Q: Which surface does this 69-residue minibinder cover on its target, the PTS sugar transporter subunit IIA from Agrococcus?

Target sequence: MTEAREGMTEESLVALNRDLPNKDAVLELLAQMFTDAGRAADSERILVGLRAREEEVSTAMGFGFAIPHTKSAAASRASVAYLELNQAIRWSDEQVGQVLSIIVPEDGADAHLNILAKLARKLIDEDFRDRLSSAETSAEVVELLDT

Starting binder: SEDEEEEELLREFDELMEEYPGYSEFLRNLKNFIIFKLEDARDEEEYREALRAFRDLLEEITEEMRRRQ

Folding the sequences together gives this model.
């Protein structure tokens, strides 16, 4: 399970074709995904962080995306998870069907900014968004996020 | 000054939202995130590093929008 996890994302951090009823359910699944992948020590602490960040300012980004994120002592290393919903859900004032979530360790401020910049650049690119929404396997998603 | 640099960065976001209306929601959300991160900075060094990173990000995003428009 812990072998060969060199990048910020991996196949175990990708969930496709999910049916979830609302934002909080998404945050719960994301926290569990990070913990199951060995990227966090405590799913409840990650979830608390994700919720707290969302309460300050929504992480909806437009184009049907949200980027819930947190800096947490429970995070073992900078990580990105991807979650695709079969049906968009309400996320503040927007409809969101694709979620890119970020966790970083407490001392990972530079990594947090670097990951955000990389994702923002990818998300503004319509070709990237089209490829991501068309991806059918976790491996395809990982490859897209790595390039 | 740092206040002047921050004001300039944020004004550029506003100008880009006018110039690229198809990206205005994305730019607004990113601008709000940047404001949050700059306010969260613990000291002047962290604040300056964040300003530089966000300036670089804005330049990259602007180039991408120009290429796609």
């Amino acid at each position: 399970m812990t072998e060969a996890r060199e990048g910020m994302t991996e196949e175990s951090l990708v969930a496709l074709n999910r049916d979830l009823p609302n934002k909080d359910a998404v945050l719960e699944l994301l926290a569990q995904m990070f913990t199951d992948a060995g990227r966090a020590a405590d799913s409840e602490r990650i979830l608390v962080g994700l919720r707290a960040r969302e309460e300050e300012v929504s992480t909806a980004m437009g184009f049907g995306f949200a980027i819930p994120h947190t800096k947490s002592a429970a995070a073992s290393r900078a990580s990105v998870a991807y979650l695709e919903l079969n049906q968009a859900i309400r996320w503040s004032d927007e409809q969101v069907g694709q979620v890119l979530s970020i966790i970083v360790p407490e001392d990972g401020a530079d990594a947090h900014l670097n990951i955000l910049a990389k994702l923002a650049r990818k998300l503004i690119d319509e070709d990237f968004r089209d490829r991501l929404s068309s991806a059918e396997t976790s491996a395809e998603v990982v490859e897209l996020l790595d390039t | 000054s740092e206040d002047e640099e921050e004001e300039e960065l944020l004004r550029e976001f506003d100008e880009l939202m006018e110039e690229y209306p198809g990206y205005s929601e994305f730019l607004r959300n990113l601008k709000n995130f940047i404001i949050f991160k700059l306010e969260d900075a613990r000291d002047e060094e962290e604040y300056r590093e964040a300003l530089r990173a966000f300036r670089d990000l804005l330049e990259e995003i602007t180039e991408e929008m120009r290429r796609r428009q």

A: Its second and third helices lie across a hydrophobic patch that includes target Met61, Phe63, Leu113 and Ile124, bordered by charged side chains. All structures and outcomes here are computed, and none is measured.

Q: Describe the predicted binding consequence of p.Asn29Lys + p.Asp40His.

A: Decline. In helix 2, Asn29 hydrogen-bonds to target Glu94 and the backbone of Ala60. Lysine forms a salt bridge with Glu94 but gives up the backbone bond, which may be the cost. Position 40 has no steady contact either way.

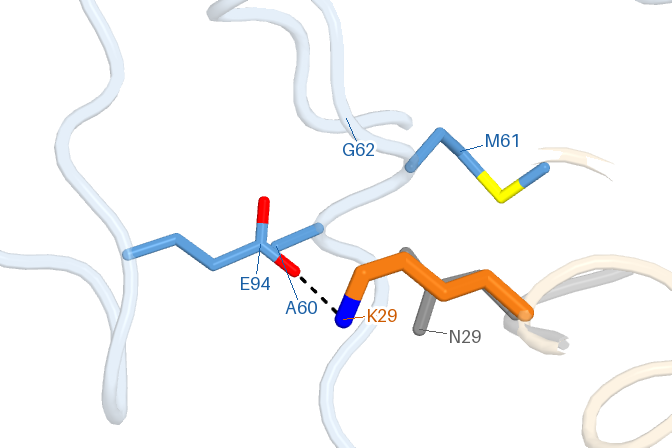
The binder's p.Asn29Lys near target Ala60, Met61 and Glu94, with the old side chain gray, the new one orange and target residues blue. Each close-up shows one of several predicted models, with close polar atoms joined by dashes; a bond that most other predictions lack is treated as absent in the text.

Q: Is predicted binding better after p.Phe33Tyr + p.Met65Ser, or not?

A: Not. It's far worse. Tyr33 keeps phenylalanine's packing on target His69 and Leu116 and adds Arg53. In helix 3, however, Ser65 barely reaches target Ile124, which methionine covers. That lost hydrophobic contact is a plausible cause.

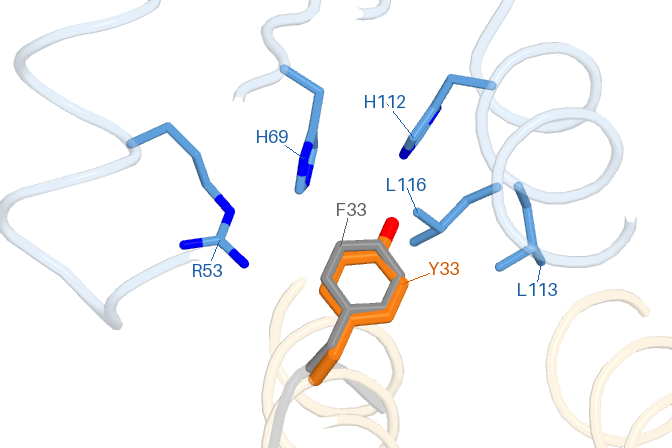
The binder's p.Phe33Tyr beside target Arg53, His69 and Leu116.

Q: In which direction does p.Ala53Val + p.Asp56Ser push predicted binding?

A: Upward, making this the current lead. In helix 3, Ala53 only grazes target Leu113, whereas valine packs against it, probably filling a small gap. Binder Leu57 also gains contact with target Arg121. Position 56 makes no steady contact, though its substitution could contribute indirectly.

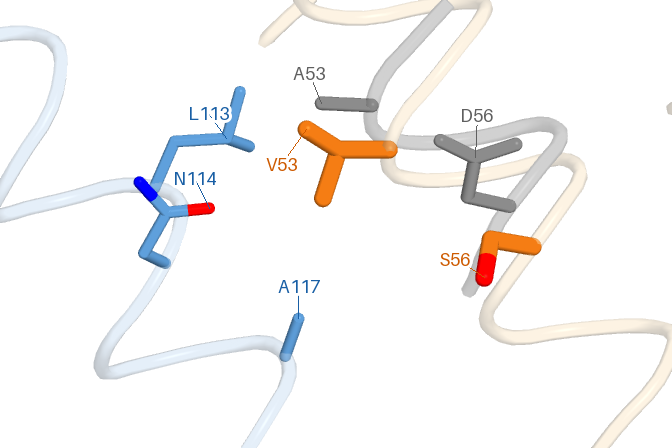
The binder's p.Ala53Val + p.Asp56Ser near target Leu113, Asn114 and Ala117.

Q: Statement: p.Gly22Phe + p.Glu64Ile would impair recognition of the target. True?

A: Not true; predicted recognition stays about steady, and the lead stands. Phe22 rests on target Phe63, which glycine hardly meets. Ile64 stays on target Ile124 but loses glutamate's salt bridge to Arg121, along with its likely repulsion from Asp125. Gains and losses may cancel.

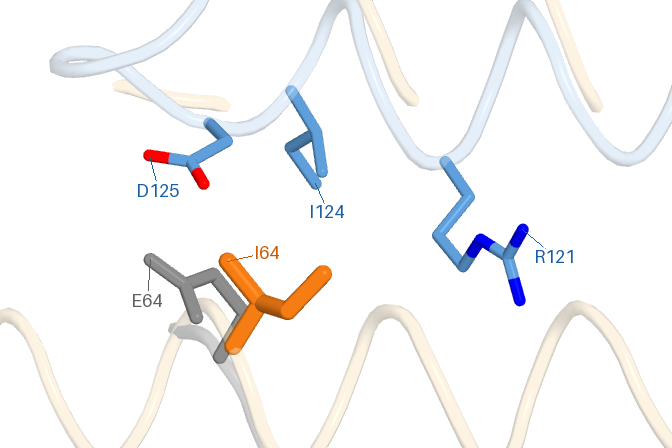
The binder's p.Glu64Ile beside target Arg121, Ile124 and Asp125.

Q: How would you sum up the predicted effect of p.Ile61Tyr + p.Arg68Trp?

A: Steep decline. Tyr61 keeps isoleucine's contact with target Ile124 and adds others, including a hydrogen bond to the backbone of Ala120. Trp68 trades arginine's salt bridges with target Asp125, Glu126 and Asp127 for packing. This acidic edge seems to prefer a positive charge to a ring.

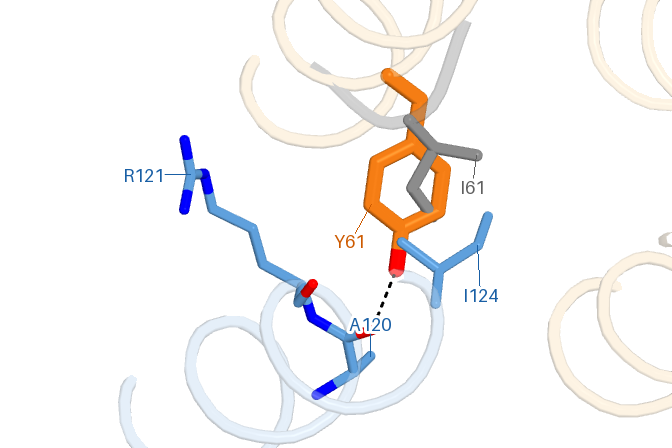
The binder's p.Ile61Tyr beside target Ala120, Arg121 and Ile124.

Q: Is binding expected to be better after p.Val53Phe + p.Arg68Tyr?

A: No, much worse. The variant has no reliable predicted placement, so its contacts are unknown. Phenylalanine may be too large for valine's spot on target Leu113, and tyrosine cannot replace Arg68's salt bridges.

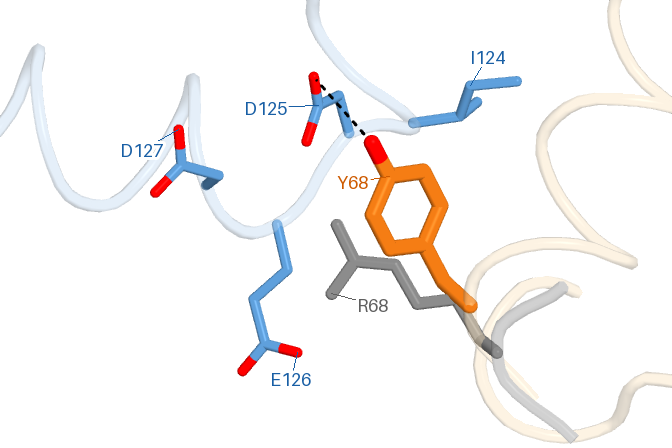
The binder's p.Arg68Tyr near target Asp125, Glu126 and Asp127.

Q: Which way does p.Glu25Gln + p.Glu60Leu move predicted binding?

A: Sharply downward. Gln25 still lies against target Gly62 and Glu94, and removes a like-charge pairing with the latter, which looks harmless. Leu60 touches target Arg121 but cannot form glutamate's salt bridge, a possible source of the loss.

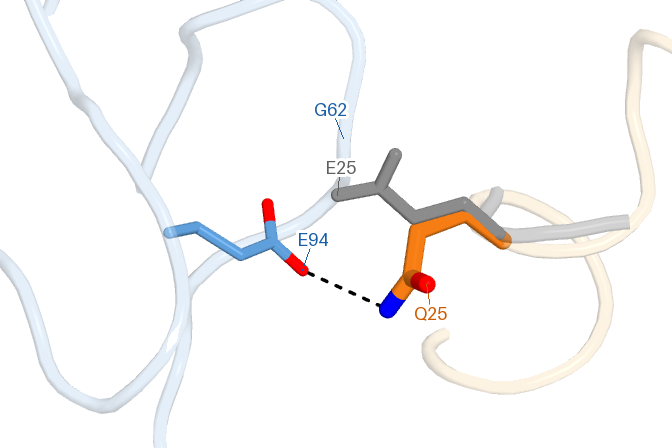
The binder's p.Glu25Gln beside target Gly62 and Glu94.

Q: Would p.Tyr23Leu + p.Leu30Ser impair recognition?

A: Yes, severely, by prediction. Leu23 keeps tyrosine's partners, target Phe63 and Ile124, but Ser30 largely loses leucine's contact with target Met61. Both side chains shrink, probably leaving the hydrophobic patch less well covered.

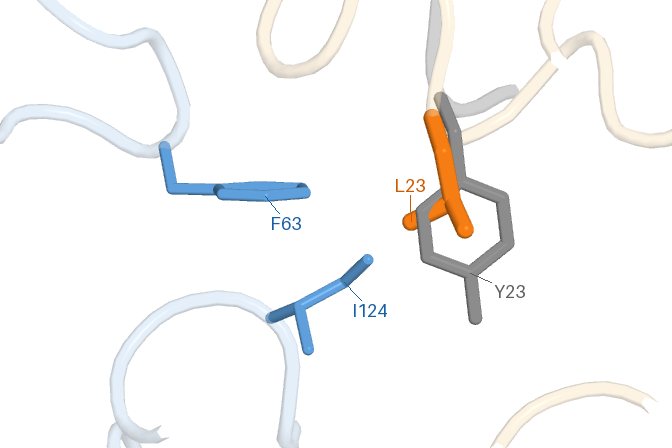
The binder's p.Tyr23Leu beside target Phe63 and Ile124.

Q: What is the predicted consequence of p.Phe36Met + p.Lys37Ser?

A: Negligible, so the lead is unchanged. In helix 2, methionine takes over phenylalanine's packing on target Arg53, Glu56 and Val57, suggesting that a ring is optional. Position 37 only brushes the target with either side chain.

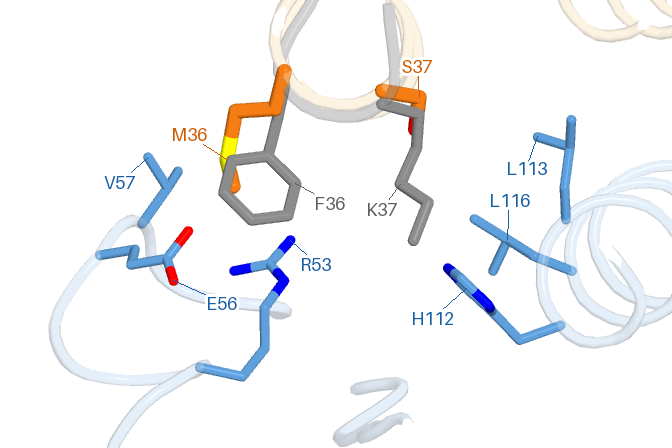
The binder's p.Phe36Met + p.Lys37Ser near target Arg53, Glu56, Val57, His112 and Leu113.

Q: Does predicted binding improve with p.Asn29Met + p.Glu49Phe, or not?

A: Not. It's far worse, and the binder's position becomes uncertain. Methionine cannot make Asn29's side-chain hydrogen bonds, while phenylalanine puts a large ring where Glu49 only skims target Asp110 and Leu113. Either could be responsible.

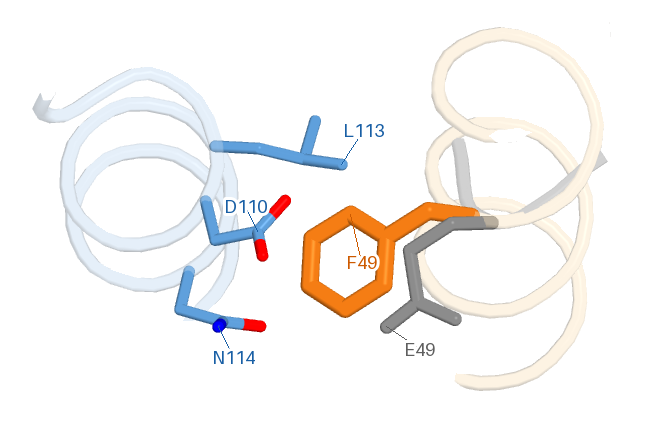
The binder's p.Glu49Phe near target Asp110, Leu113 and Asn114, with the variant laid onto the earlier design's pose.

Q: Where does p.Glu46Asp + p.Leu57Ile send predicted binding?

A: Far downward. Leu57 spans target Ala117, Ala120 and Arg121, but isoleucine, branching nearer the backbone, reaches only Ala117. Binder Glu64 also loses its salt bridge to target Arg121. Asp46 gives up just a faint touch on target Ala109, so the shape at 57 is the likelier cause.

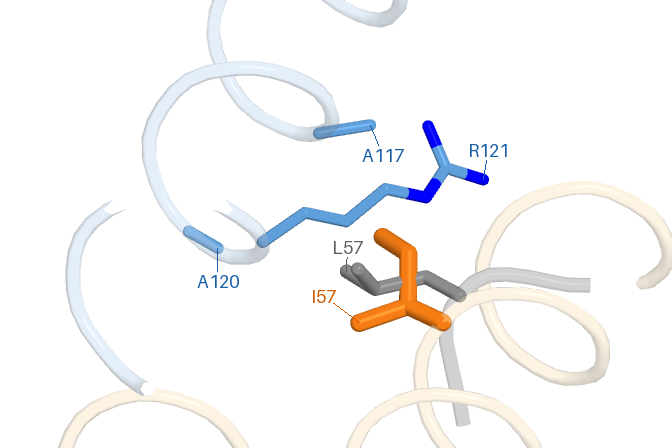
The binder's p.Leu57Ile beside target Ala117, Ala120 and Arg121.

Q: True or not: p.Glu25Gln + p.Ala50Leu would impair recognition?

A: True, predicted recognition suffers badly. Gln25 gains a hydrogen bond to target Glu94, and Leu50 presses on target Leu113, which alanine barely meets. Binder Glu64 loses its salt bridge, but the contacts hardly explain so large a drop. Both rounds with Gln25 fare poorly, though neither isolates it.

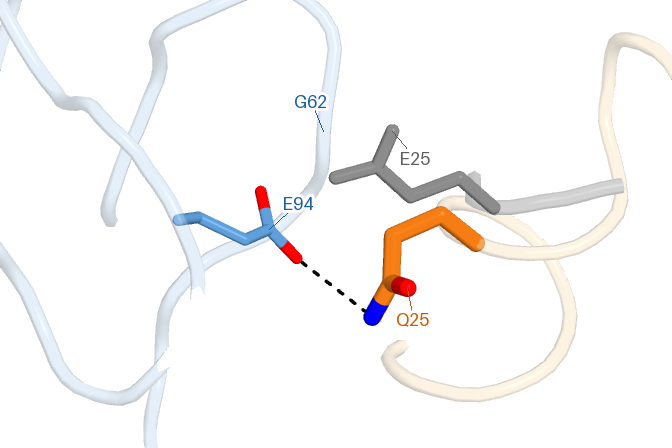
The binder's p.Glu25Gln next to target Gly62 and Glu94.

Q: Briefly, what is the predicted binding consequence of p.Phe36Gln + p.Arg67Gln?

A: Essentially none, and the lead stays. Gln36 replaces phenylalanine's packing with a hydrogen bond to target Glu56, apparently an even trade. Position 67 has no steady partner before or after.

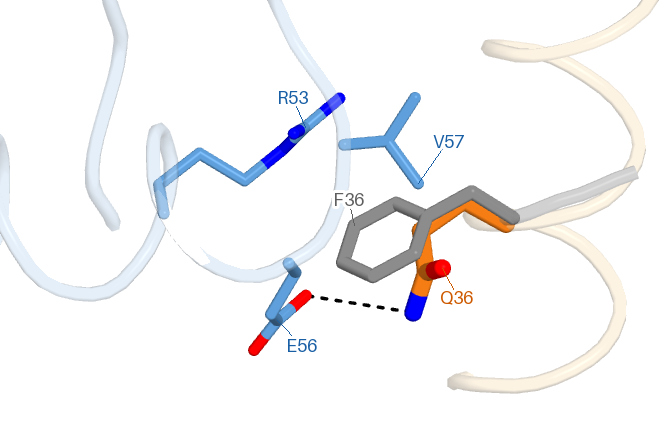
The binder's p.Phe36Gln beside target Arg53, Glu56 and Val57.

Q: Is predicted binding better after p.Phe33Asn + p.Arg66Lys, or not?

A: Better, yes, and this becomes the current lead. In the preceding lead, Phe33 only grazes target Arg53. Asparagine hydrogen-bonds to that residue and to the backbone of target Ser58, so a small polar group seems well suited here. Binder Lys37 also gains contacts with target His69 and Leu113. Position 66 stays clear of the target.

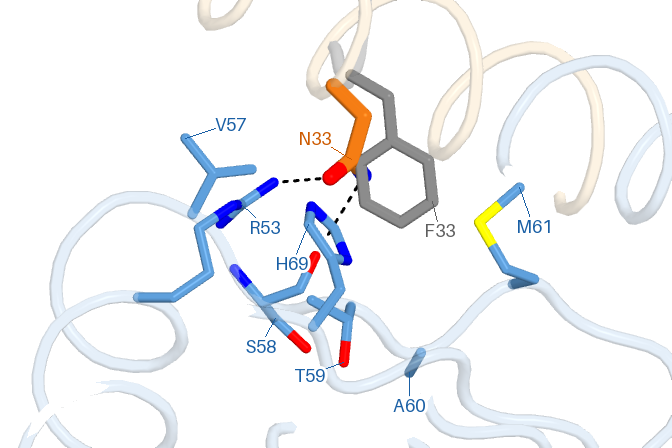
The binder's p.Phe33Asn among target Arg53, Ser58 and His69.

Q: In which direction does p.Phe26His + p.Leu30Phe push predicted binding?

A: Steeply downward, with no dependable model of the complex. Phe26 sits among target Met61, Phe63, Ala120 and Ile124, a hydrophobic setting that probably suits polar histidine poorly. Phenylalanine at 30 may also crowd target Met61, where leucine fits.

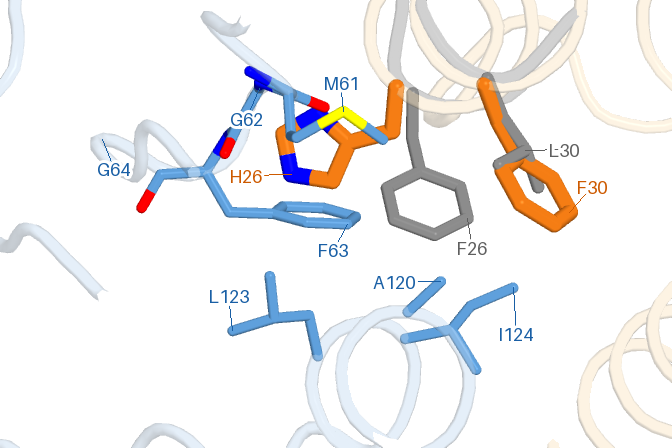
The binder's p.Phe26His + p.Leu30Phe near target Met61, Phe63, Ala120 and Ile124, with the variant laid onto the earlier design's pose.

Q: Statement: p.Phe36Tyr + p.Lys37Glu would impair recognition. True?

A: Not true; predicted recognition improves, giving a new lead. Tyr36 keeps phenylalanine's packing. Glu37 retains lysine's hydrogen bonds to target His69 and His112 while removing a positive charge near target Arg53, which plausibly helps. Binder Asp40 also gains a salt bridge with target Lys71.

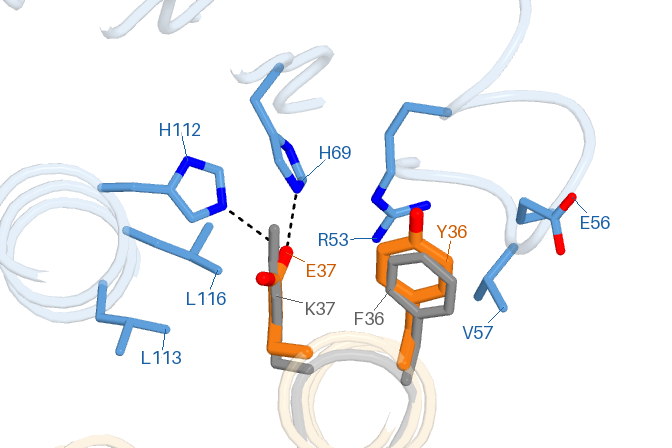
The binder's p.Phe36Tyr + p.Lys37Glu near target Arg53, Glu56, His69 and His112.

Q: Which design comes out best overall?

A: That one, carrying p.Phe33Asn + p.Phe36Tyr + p.Lys37Glu + p.Ala53Val + p.Asp56Ser + p.Arg66Lys. It is predicted to bind far better than the start, with a confidently modelled interface.

Final binder: SEDEEEEELLREFDELMEEYPGYSEFLRNLKNNIIYELEDARDEEEYREALRVFRSLLEEITEEMKRRQ

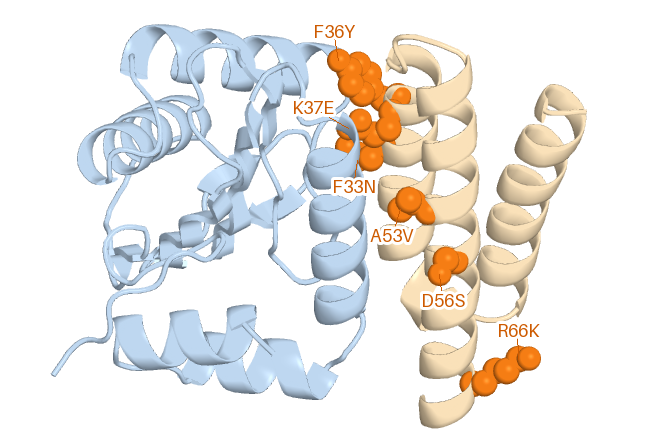
The whole final complex, with the target pale blue, the binder pale orange and side chains that differ from the start as orange spheres.

Q: What does this target want from a binder?

A: Substitutions come in pairs, so individual roles are inferred. The predictions favor closely fitted hydrophobic side chains: binder Tyr23, Phe26, Leu30, Ile61 and Met65 over the patch formed by target Met61, Phe63 and Ile124, Val53 on target Leu113, and Leu57 on target Ala117.

Around these, they favor short amides at binder 29 and 33 that bond to the target's backbone, Glu37 by the target's histidines, Glu60 facing target Arg121, and Arg68 at the acidic edge. Binder position 36 tolerates varied side chains.

They disfavor variants that shrink the hydrophobic side chains or make them polar, add much bulk at binder 30, 50, 53 or 61, or remove the charge at 25, 60 or 68. Extra contacts alone do not ensure better predicted binding.